# A minibinder against a fibulin C-terminal Ig-like domain-containing protein

Target, from Euteleostomi: MDSRPCRHMPKTISFHYLPLPSNLKTPITLFRMATASAPGRPGPNSLRFGIVGGNSRGHFVMQRSDRQTGELILVQTLEGPQTLEVDVDMSEYLDRSFQANHVSKVTIFVSPYDF

Starting minibinder: MLTEEQRRALRRLARLLERYFDEEDIELKVVDIEEIEEGGPVFARIRPESPKPLVFFALIDPDLREAHVLVYDREENRYRFLRVEDDEIEEEEL

Here is the predicted structure of the unmutated complex.
């Protein structure tokens, strides 16, 4: 029996704010998600990374950079002034069973000015 | 229209960046100031007084406790992201 006190990985949310100039050259990594999940538990496909909101115009992709890290990448230029919110998810699975997830809500403020 | 507190926060941020980049021998001024929405975060461009390669884009949260800075080095074509809280700068890796 696992002797840990009633611990689990509930859904969690964090908020992040990024200022960008207009016409920033793409591709560029804007944000990284990584987990410090309990060691020895996750299998090889225990983490999934994805965009779960705010990508209807296709400005972003989410790519795994290694087993424990996902990167949010801007792949189309943005022109300001505008504010965008893109929601990214990191979900932990064990044997195809959902264990926990974290959502990062990334707010991007695009200046009307370029570099 | 910016409040006096917002202007003070931006000037303080510029001075903090001058110290963080003291090896660059850089003097910074705040330019191109825009409030994203009334009562919301303030966006500002911060630039060197002399021809230096660094350009800074800053966002200060409405409570004036946290700032987010994009640093672009034109000569190296490199970006760096900084988070500033309570006058401490933490550089984020990208």
């Amino acid at each position: 029996m696992d002797s840990r006190p009633c611990r689990h990985m509930p859904k969690t949310i964090s908020f992040h704010y990024l200022p960008l100039p207009s016409n920033l050259k793409t591709p560029i990594t804007l944000f990284r998600m990584a987990t410090a999940s309990a060691p020895g538990r996750p299998g090889p496909n225990s983490l999934r990374f994805g965009i779960v909101g705010g990508n209807s115009r296709g400005h972003f992709v989410m790519q795994r950079s290694d087993r424990q890290t996902g990167e949010l990448i801007l792949v189309q230029t943005l022109e300001g002034p505008q504010t965008l919110e893109v929601d990214v998810d990191m979900s932990e699975y064990l044997d195809r069973s959902f264990q926990a997830n974290h959502v990062s809500k990334v707010t991007i403020f695009v200046s009307p000015y370029d570099f | 229209m910016l409040t006096e507190e917002q202007r003070r926060a931006l000037r303080r941020l510029a001075r903090l960046l001058e110290r963080y980049f003291d090896e660059e021998d850089i003097e910074l001024k705040v330019v191109d100031i825009e409030e994203i929405e009334e009562g919301g975060p303030v966006f500002a461009r911060i630039r060197p007084e002399s021809p230096k390669p660094l350009v800074f884009f800053a966002l200060i949260d409405p409570d004036l406790r946290e700032a987010h800075v994009l640093v672009y080095d034109r000569e190296e074509n490199r970006y760096r992201f900084l988070r500033v809280e309570d006058d401490e700068i933490e550089e984020e890796e990208l």

All structures and effects on binding described here are computed estimates, with no experimental test behind them.

## The binder's central strands

As far as predicted binding goes, p.Leu59Met with p.Leu94Ala is about neutral. On the binder's third strand, Met59 meets the same target residues as leucine: Tyr17, Pro19 and Phe109. At the C-terminus, Ala94 keeps a hydrogen bond to target Arg32 that uses the binder's backbone and needs no particular side chain. The starting design remains the template.

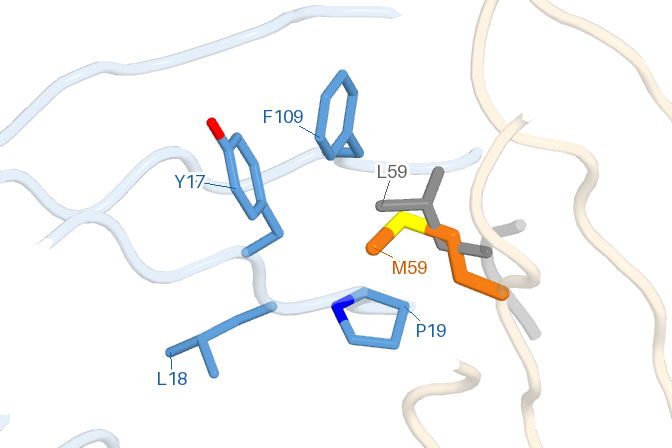
p.Leu59Met beside target Tyr17, Leu18, Pro19 and Phe109, with the old side chain gray, the new one orange and target residues blue. Dashes in these pictures mark polar contacts in a single prediction; the text goes by what most predictions agree on, which may be fewer bonds.

p.Leu59Gln renders the binder less potent at binding in the prediction, and the mutant has no reliable docked position. Glutamine is close to methionine in size, so the likely problem is its polar amide among the target's nonpolar rings. The template keeps leucine.

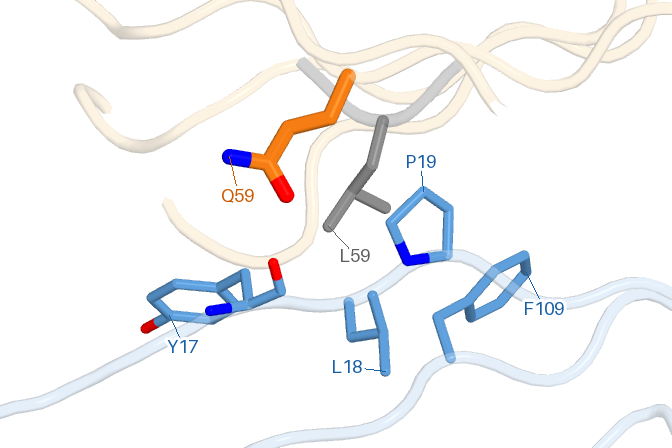
p.Leu59Gln with target Tyr17, Leu18, Pro19 and Phe109.

I'd call p.His68Asp with p.Tyr79Lys a predicted loser for binding. In the template, His68 on the fourth strand touches target Tyr17, and Tyr79 on the fifth lies against Leu24, Ile28 and Phe115. The mutant cannot be placed with confidence. Either new charge may sit poorly on these largely hydrophobic surfaces, and neither is kept.

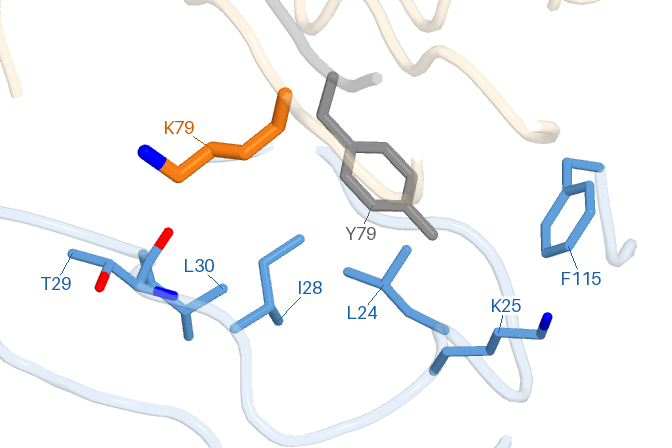
p.Tyr79Lys with target Leu24, Ile28, Leu30 and Phe115.

The p.Phe43Gln and p.Tyr72Glu mutations severely compromise predicted affinity and are set aside. Phe43, on the second strand, covers target Pro19 and Ser111, while Tyr72, on the fourth, meets Phe115. Replacing both rings with polar groups plausibly removes too much nonpolar packing, and no dependable complex emerges.

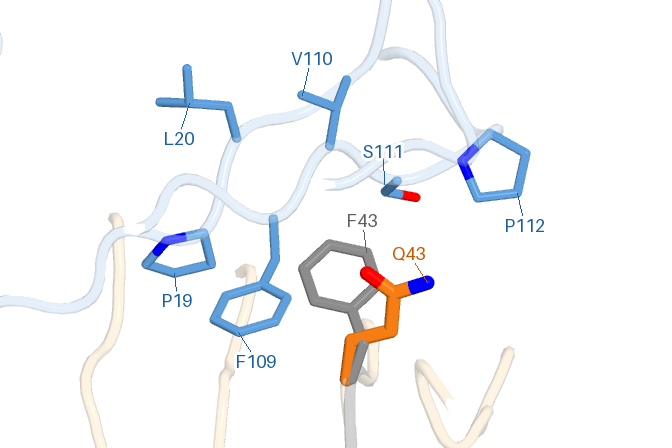
p.Phe43Gln, laid onto the template's pose, near target Pro19, Phe109 and Ser111.

## Around the target's Tyr17 to Leu20 strand

The p.Phe81Trp form of the binder is predicted to grip the target much more tightly. On the fifth strand, phenylalanine reaches only target Leu18, whereas tryptophan spans Leu18, Pro19 and Leu20. The larger ring probably fills nonpolar space that was left open.

Other contacts adjust. Binder Glu34 gains target Phe109, Pro41 gains Tyr17 and Leu59 gains Leu18, while Leu70 leaves Leu20 and Leu94 loses its bond to Arg32. This mutant becomes the template.

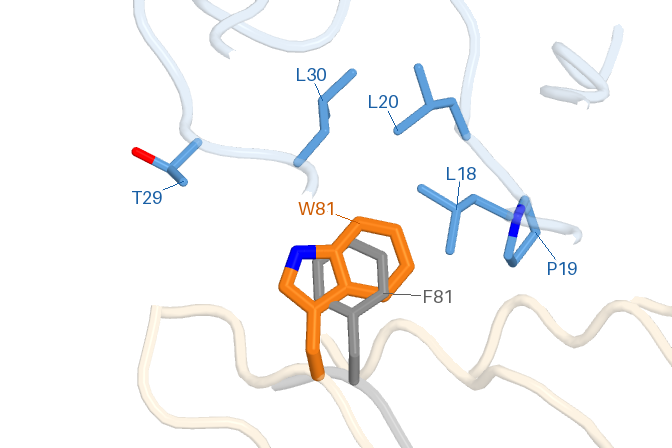
p.Phe81Trp with target Leu18, Pro19 and Leu20.

For p.Ala58Ser with p.Leu59Lys, the predicted outcome is a large loss of affinity, so the template stands. Ala58 only grazes target Pro19, but its neighbor Leu59 rests on Tyr17, Leu18 and Pro19. The mutant's placement is uncertain. Burying a lysine would fit the earlier trouble with glutamine, though the serine may contribute.

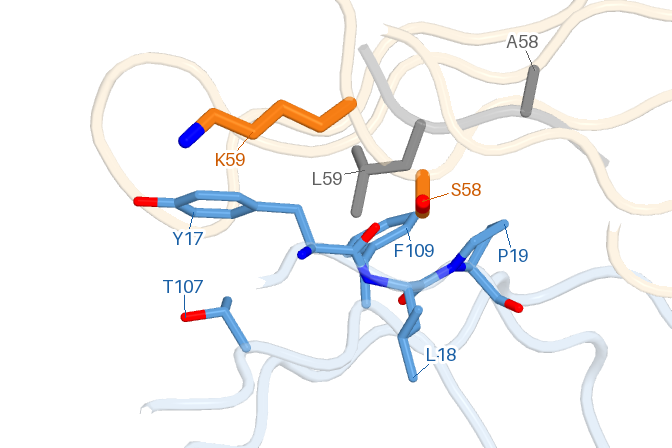
p.Ala58Ser and p.Leu59Lys, laid onto the template's pose, near target Tyr17, Leu18 and Pro19.

## Loop and edge contacts

As far as modeled binding goes, p.Glu34Leu with p.Pro41Val is highly detrimental and is dropped. In the template these loop residues touch target Phe109 and Tyr17, respectively, but the mutant finds no convincing fit. Hydrophobic replacements might seem suited to such aromatic partners; losing proline's backbone constraint could outweigh any benefit.

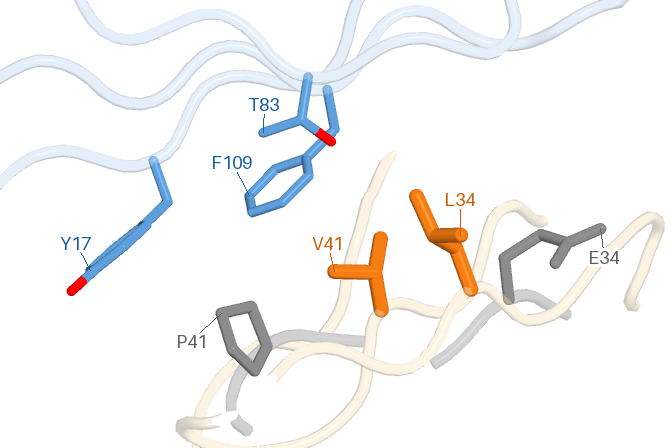
p.Glu34Leu and p.Pro41Val with target Tyr17, Thr83 and Phe109.

p.Arg74Met with p.Glu93Arg renders the binder far less potent in the prediction. The loop residue Arg74 hydrogen-bonds to the backbone of target Phe115, and Glu93, on the sixth strand, bonds through its own backbone to Arg32. Neither replacement holds a lasting contact, and the binder shifts, losing contacts with target Tyr113 and Phe109. Methionine lacks arginine's hydrogen-bond donors, and Arg93 may repel Arg32. Both are discarded.

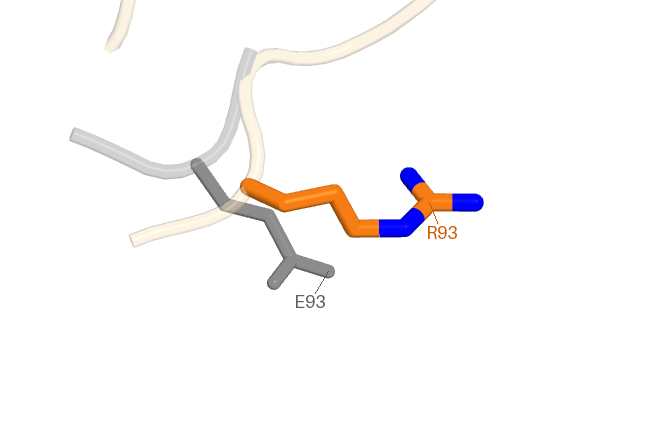
p.Glu93Arg, with the old binder laid onto the new pose and no target residue near enough to draw.

I'd call p.Asp61Lys a heavy loser for predicted binding, leaving the template unchanged. Asp61, in the loop after the third strand, lies against target Tyr17, which lysine scarcely reaches. Binder Pro41 also moves from Tyr17 to Phe109, and Phe57 loses Tyr113. A long, flexible cation seems to support this edge poorly, though the contacts do not fully explain so large an effect.

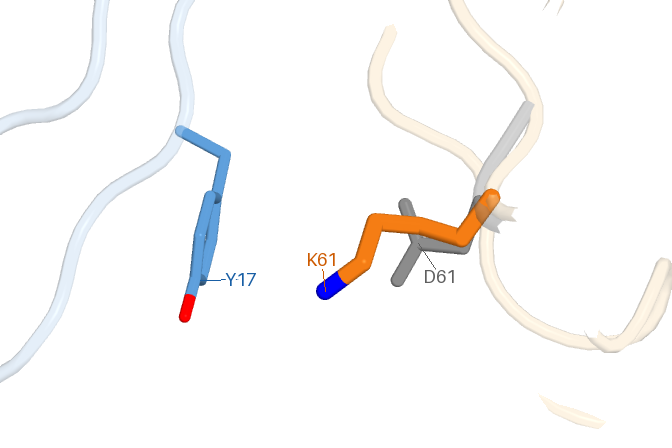
p.Asp61Lys beside target Tyr17, with the old binder laid onto the new pose.

## Contacts along the strands and their flanking loops

The p.His68Thr and p.Tyr79Ile mutations sharply compromise computed affinity and are not retained. His68 now hydrogen-bonds to the backbone of target Tyr17 and touches Leu18; the shorter threonine instead meets Pro19, without that bond. Ile79 trades tyrosine's contact with target Ile28 for Thr29 and Leu30. Binder Trp81 gains a bond to the Leu30 backbone, but this evidently does not offset the losses.

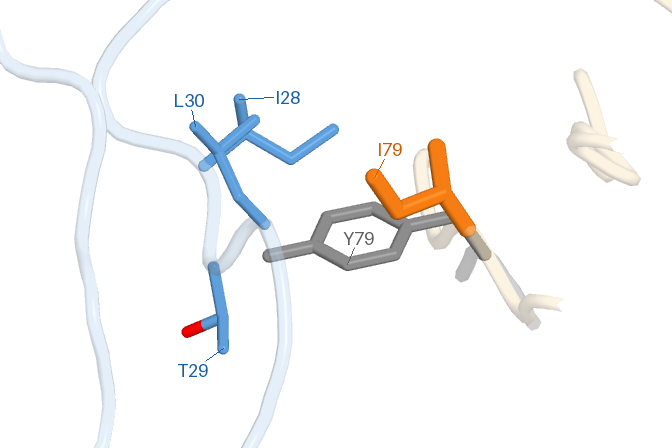
p.Tyr79Ile with target Ile28, Thr29 and Leu30, the old binder laid onto the new pose.

The p.Phe43Trp, p.Arg45Glu form is expected to grip far less tightly and goes no further. On the second strand, Phe43 fits against target Pro19, Phe109 and Ser111, while Arg45 touches Tyr113 and hydrogen-bonds to the Asp114 backbone. No trustworthy arrangement is found for the mutant. Tryptophan may crowd its site, or glutamate may be repelled by Asp114.

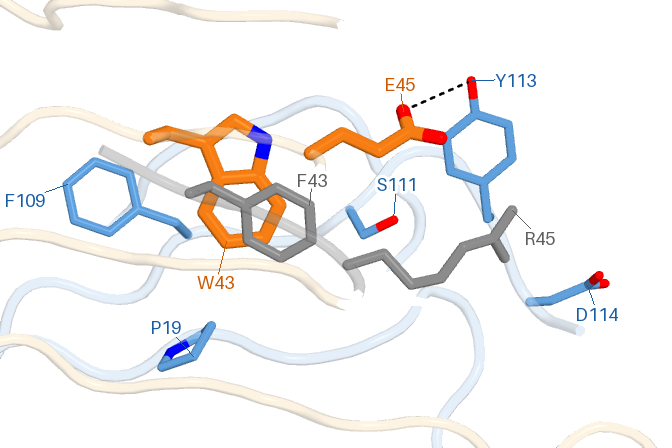
p.Phe43Trp and p.Arg45Glu with target Pro19, Phe109, Ser111, Tyr113 and Asp114.

For p.Asp61Leu with p.Tyr79Trp, the prediction is a steep fall in affinity, and neither is adopted. Trp79 keeps target Ile28 and adds Leu24, but Leu61 loses steady contact with the target. Central packing also suffers, as binder Phe57 leaves Pro19 and Leu59 leaves Leu18. An added contact at the edge may be worth little if the center loosens.

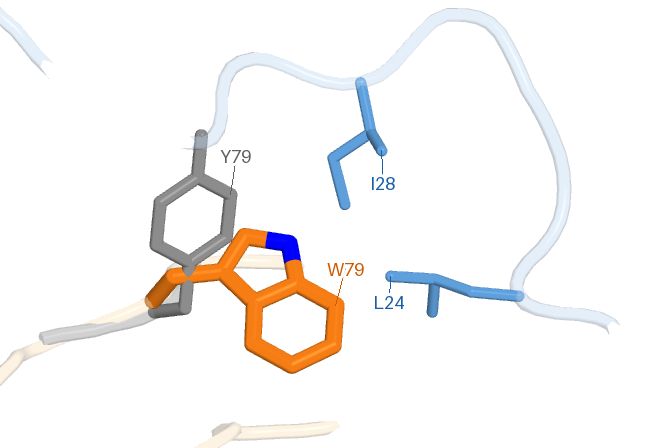
p.Tyr79Trp with target Leu24 and Ile28, the old binder laid onto the new pose.

As far as predicted binding goes, p.Asp32Tyr with p.Ala58Ile is very harmful, so the template stays. The loop residue Asp32 lies against target Tyr113, and Ala58 makes only glancing contact with Pro19. Both side chains grow considerably, which might disturb the interface or the binder's own fold, but the mutant's docking is too uncertain to tell.

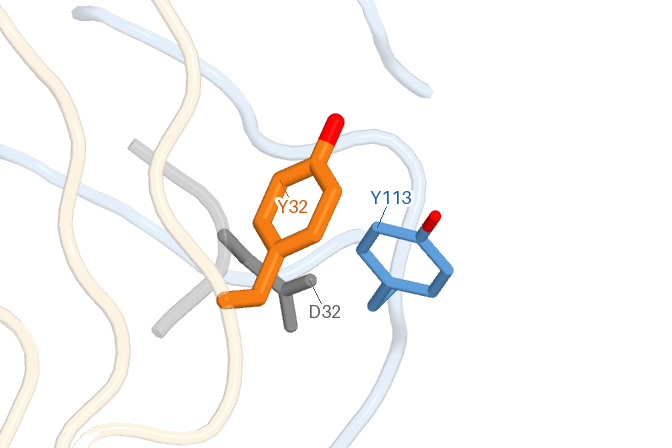
p.Asp32Tyr beside target Tyr113.

p.Asp61Tyr with p.His68Asn renders the binder more potent in the prediction. Tyr61 keeps target Tyr17 and extends to His16, offering a flat ring to two aromatic neighbors, which lysine and leucine cannot do. Asn68 preserves histidine's bond to the Tyr17 backbone and its contact with Leu18, unlike threonine. Binder Arg45 loses its bond to Asp114. The added contact points toward tyrosine, but neither mutation is tested alone, and both enter the template.

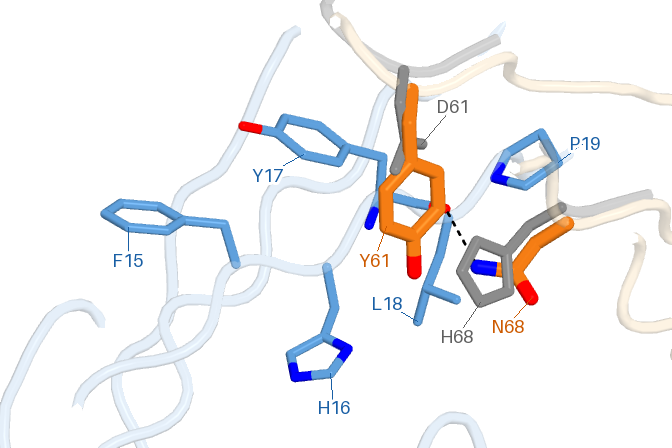
p.Asp61Tyr and p.His68Asn with target His16, Tyr17 and Leu18.

I'd call p.Arg45Gln with p.Leu70Gln a major loser in predicted affinity, and the pair is left behind. Arg45 rests on target Tyr113, and Leu70, on the fourth strand, on Phe115. The model cannot settle on a placement for the mutant. Glutamine may be too polar to replace leucine against a phenyl ring, and too short to replace arginine.

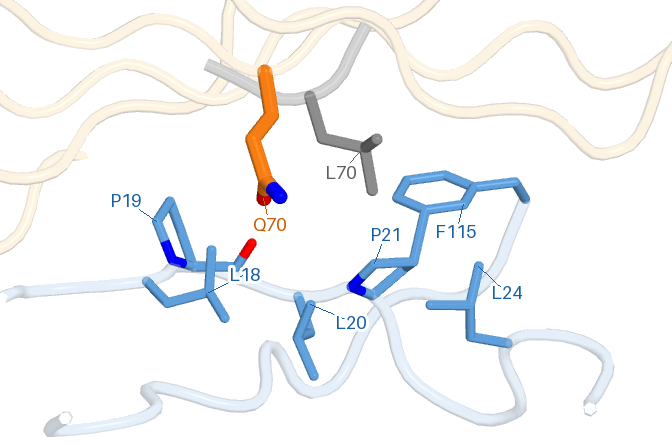
p.Leu70Gln with target Leu20, Pro21, Leu24 and Phe115.

The p.Ile36Met and p.Leu59Trp mutations greatly compromise modeled affinity and are rejected. The loop residue Ile36 contacts target Phe109, whereas methionine merely brushes Thr83. Trp59 keeps Tyr17 and Pro19 but exchanges Leu18 for Phe109, and binder Tyr61 loses His16. Binder Arg45 and Arg47 gain bonds to the backbone at the target's C-terminus, without rescuing the mutant. Position 59 may have too little room for tryptophan.

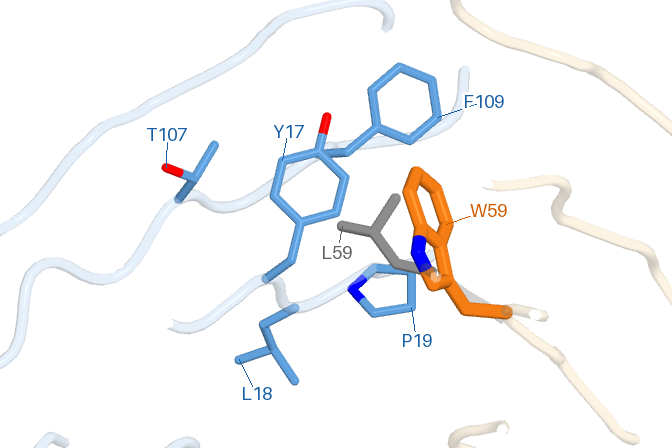
p.Leu59Trp with target Tyr17, Leu18, Pro19 and Phe109.

The p.Pro41Leu, p.Ala58Gly form is predicted to hold the target far more loosely, and the template is kept. Local contacts explain little: Leu41 still meets target Tyr17, and Gly58 still skims Pro19. Farther off, binder Tyr61 gains a bond to the Tyr17 backbone, but Asp32 loses one to Tyr113 and Tyr79 leaves Phe115. Both mutations free the backbone, which could make the binding face less stable.

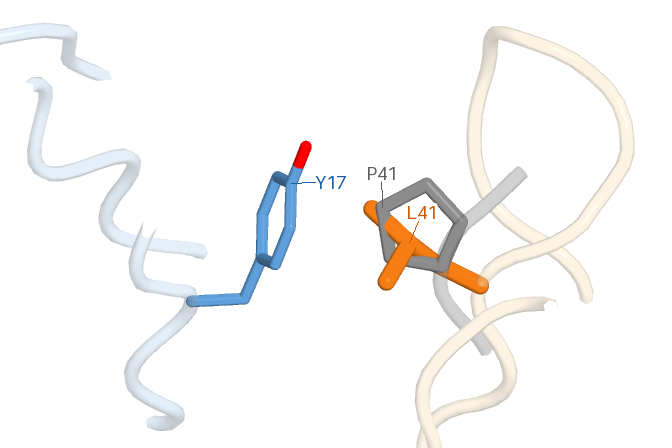
p.Pro41Leu beside target Tyr17.

## The termini of both chains

For p.Val55Ser with p.Leu94Ala, the predicted outcome is a gain of affinity, and both are carried forward. On the third strand, Ser55 keeps valine's contact with the target's terminal Phe115. Leu94 lies against target Thr29 and Arg32, whereas Ala94 touches Ile28 and forms a backbone-to-backbone hydrogen bond with Thr29.

Binder Trp81 and Arg83 gain contacts with target Leu30, and Glu92 forms a salt bridge with Arg32, although Asp32's bond to Tyr113 and Glu34's contact with Phe109 are lost. A smaller terminal residue may let the tail lie closer. Yet p.Leu94Ala was part of a neutral pair on the starting design, so it cannot take sole credit.

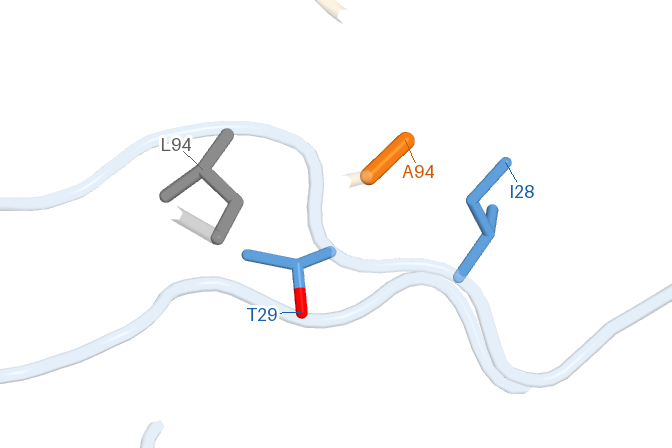
p.Leu94Ala with target Ile28 and Thr29, the old binder laid onto the new pose.

## What the target asks of a binder

The best design combines p.Val55Ser, p.Asp61Tyr, p.His68Asn, p.Phe81Trp and p.Leu94Ala. It is predicted to bind far better than the starting design, with a confidently modeled interface.

Final minibinder: MLTEEQRRALRRLARLLERYFDEEDIELKVVDIEEIEEGGPVFARIRPESPKPLSFFALIYPDLREANVLVYDREENRYRWLRVEDDEIEEEEA

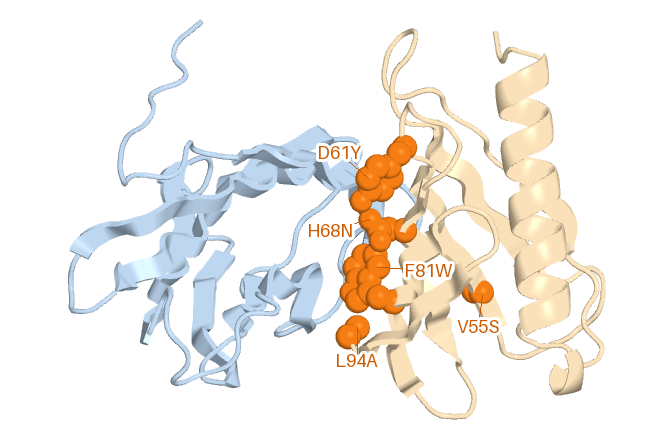
The final complex, with the target pale blue, the binder pale orange and side chains that differ from the start as orange spheres.

The predictions favor a hydrophobic binder face over the target's Tyr17 to Pro21 stretch, Phe109 and Phe115. Binder Phe43, Phe57 and a medium-sized nonpolar residue at 59 form its center, while Leu70, Tyr72 and Tyr79 surround target Phe115. Tryptophan at 81, covering target Leu18 to Leu20, is the only gain traced to a single mutation.

At the edges, the models favor an aromatic ring at binder position 61 for target His16 and Tyr17, and a side chain at 68 that can hydrogen-bond to the Tyr17 backbone. The best design also has a small residue at 94, pairing with the target backbone at Thr29, and an acidic one at 92 beside target Arg32.

The predictions disfavor glutamine at binder position 59 and lysine at 61. Paired mutations give less certain warnings against polar replacements at 43, 70, 72 and 79, lysine or tryptophan at 59, and the loss of Pro41, Arg45, Ala58, Arg74 or Glu93. Added bulk appears to pay only where the target has room for it and the central packing is preserved.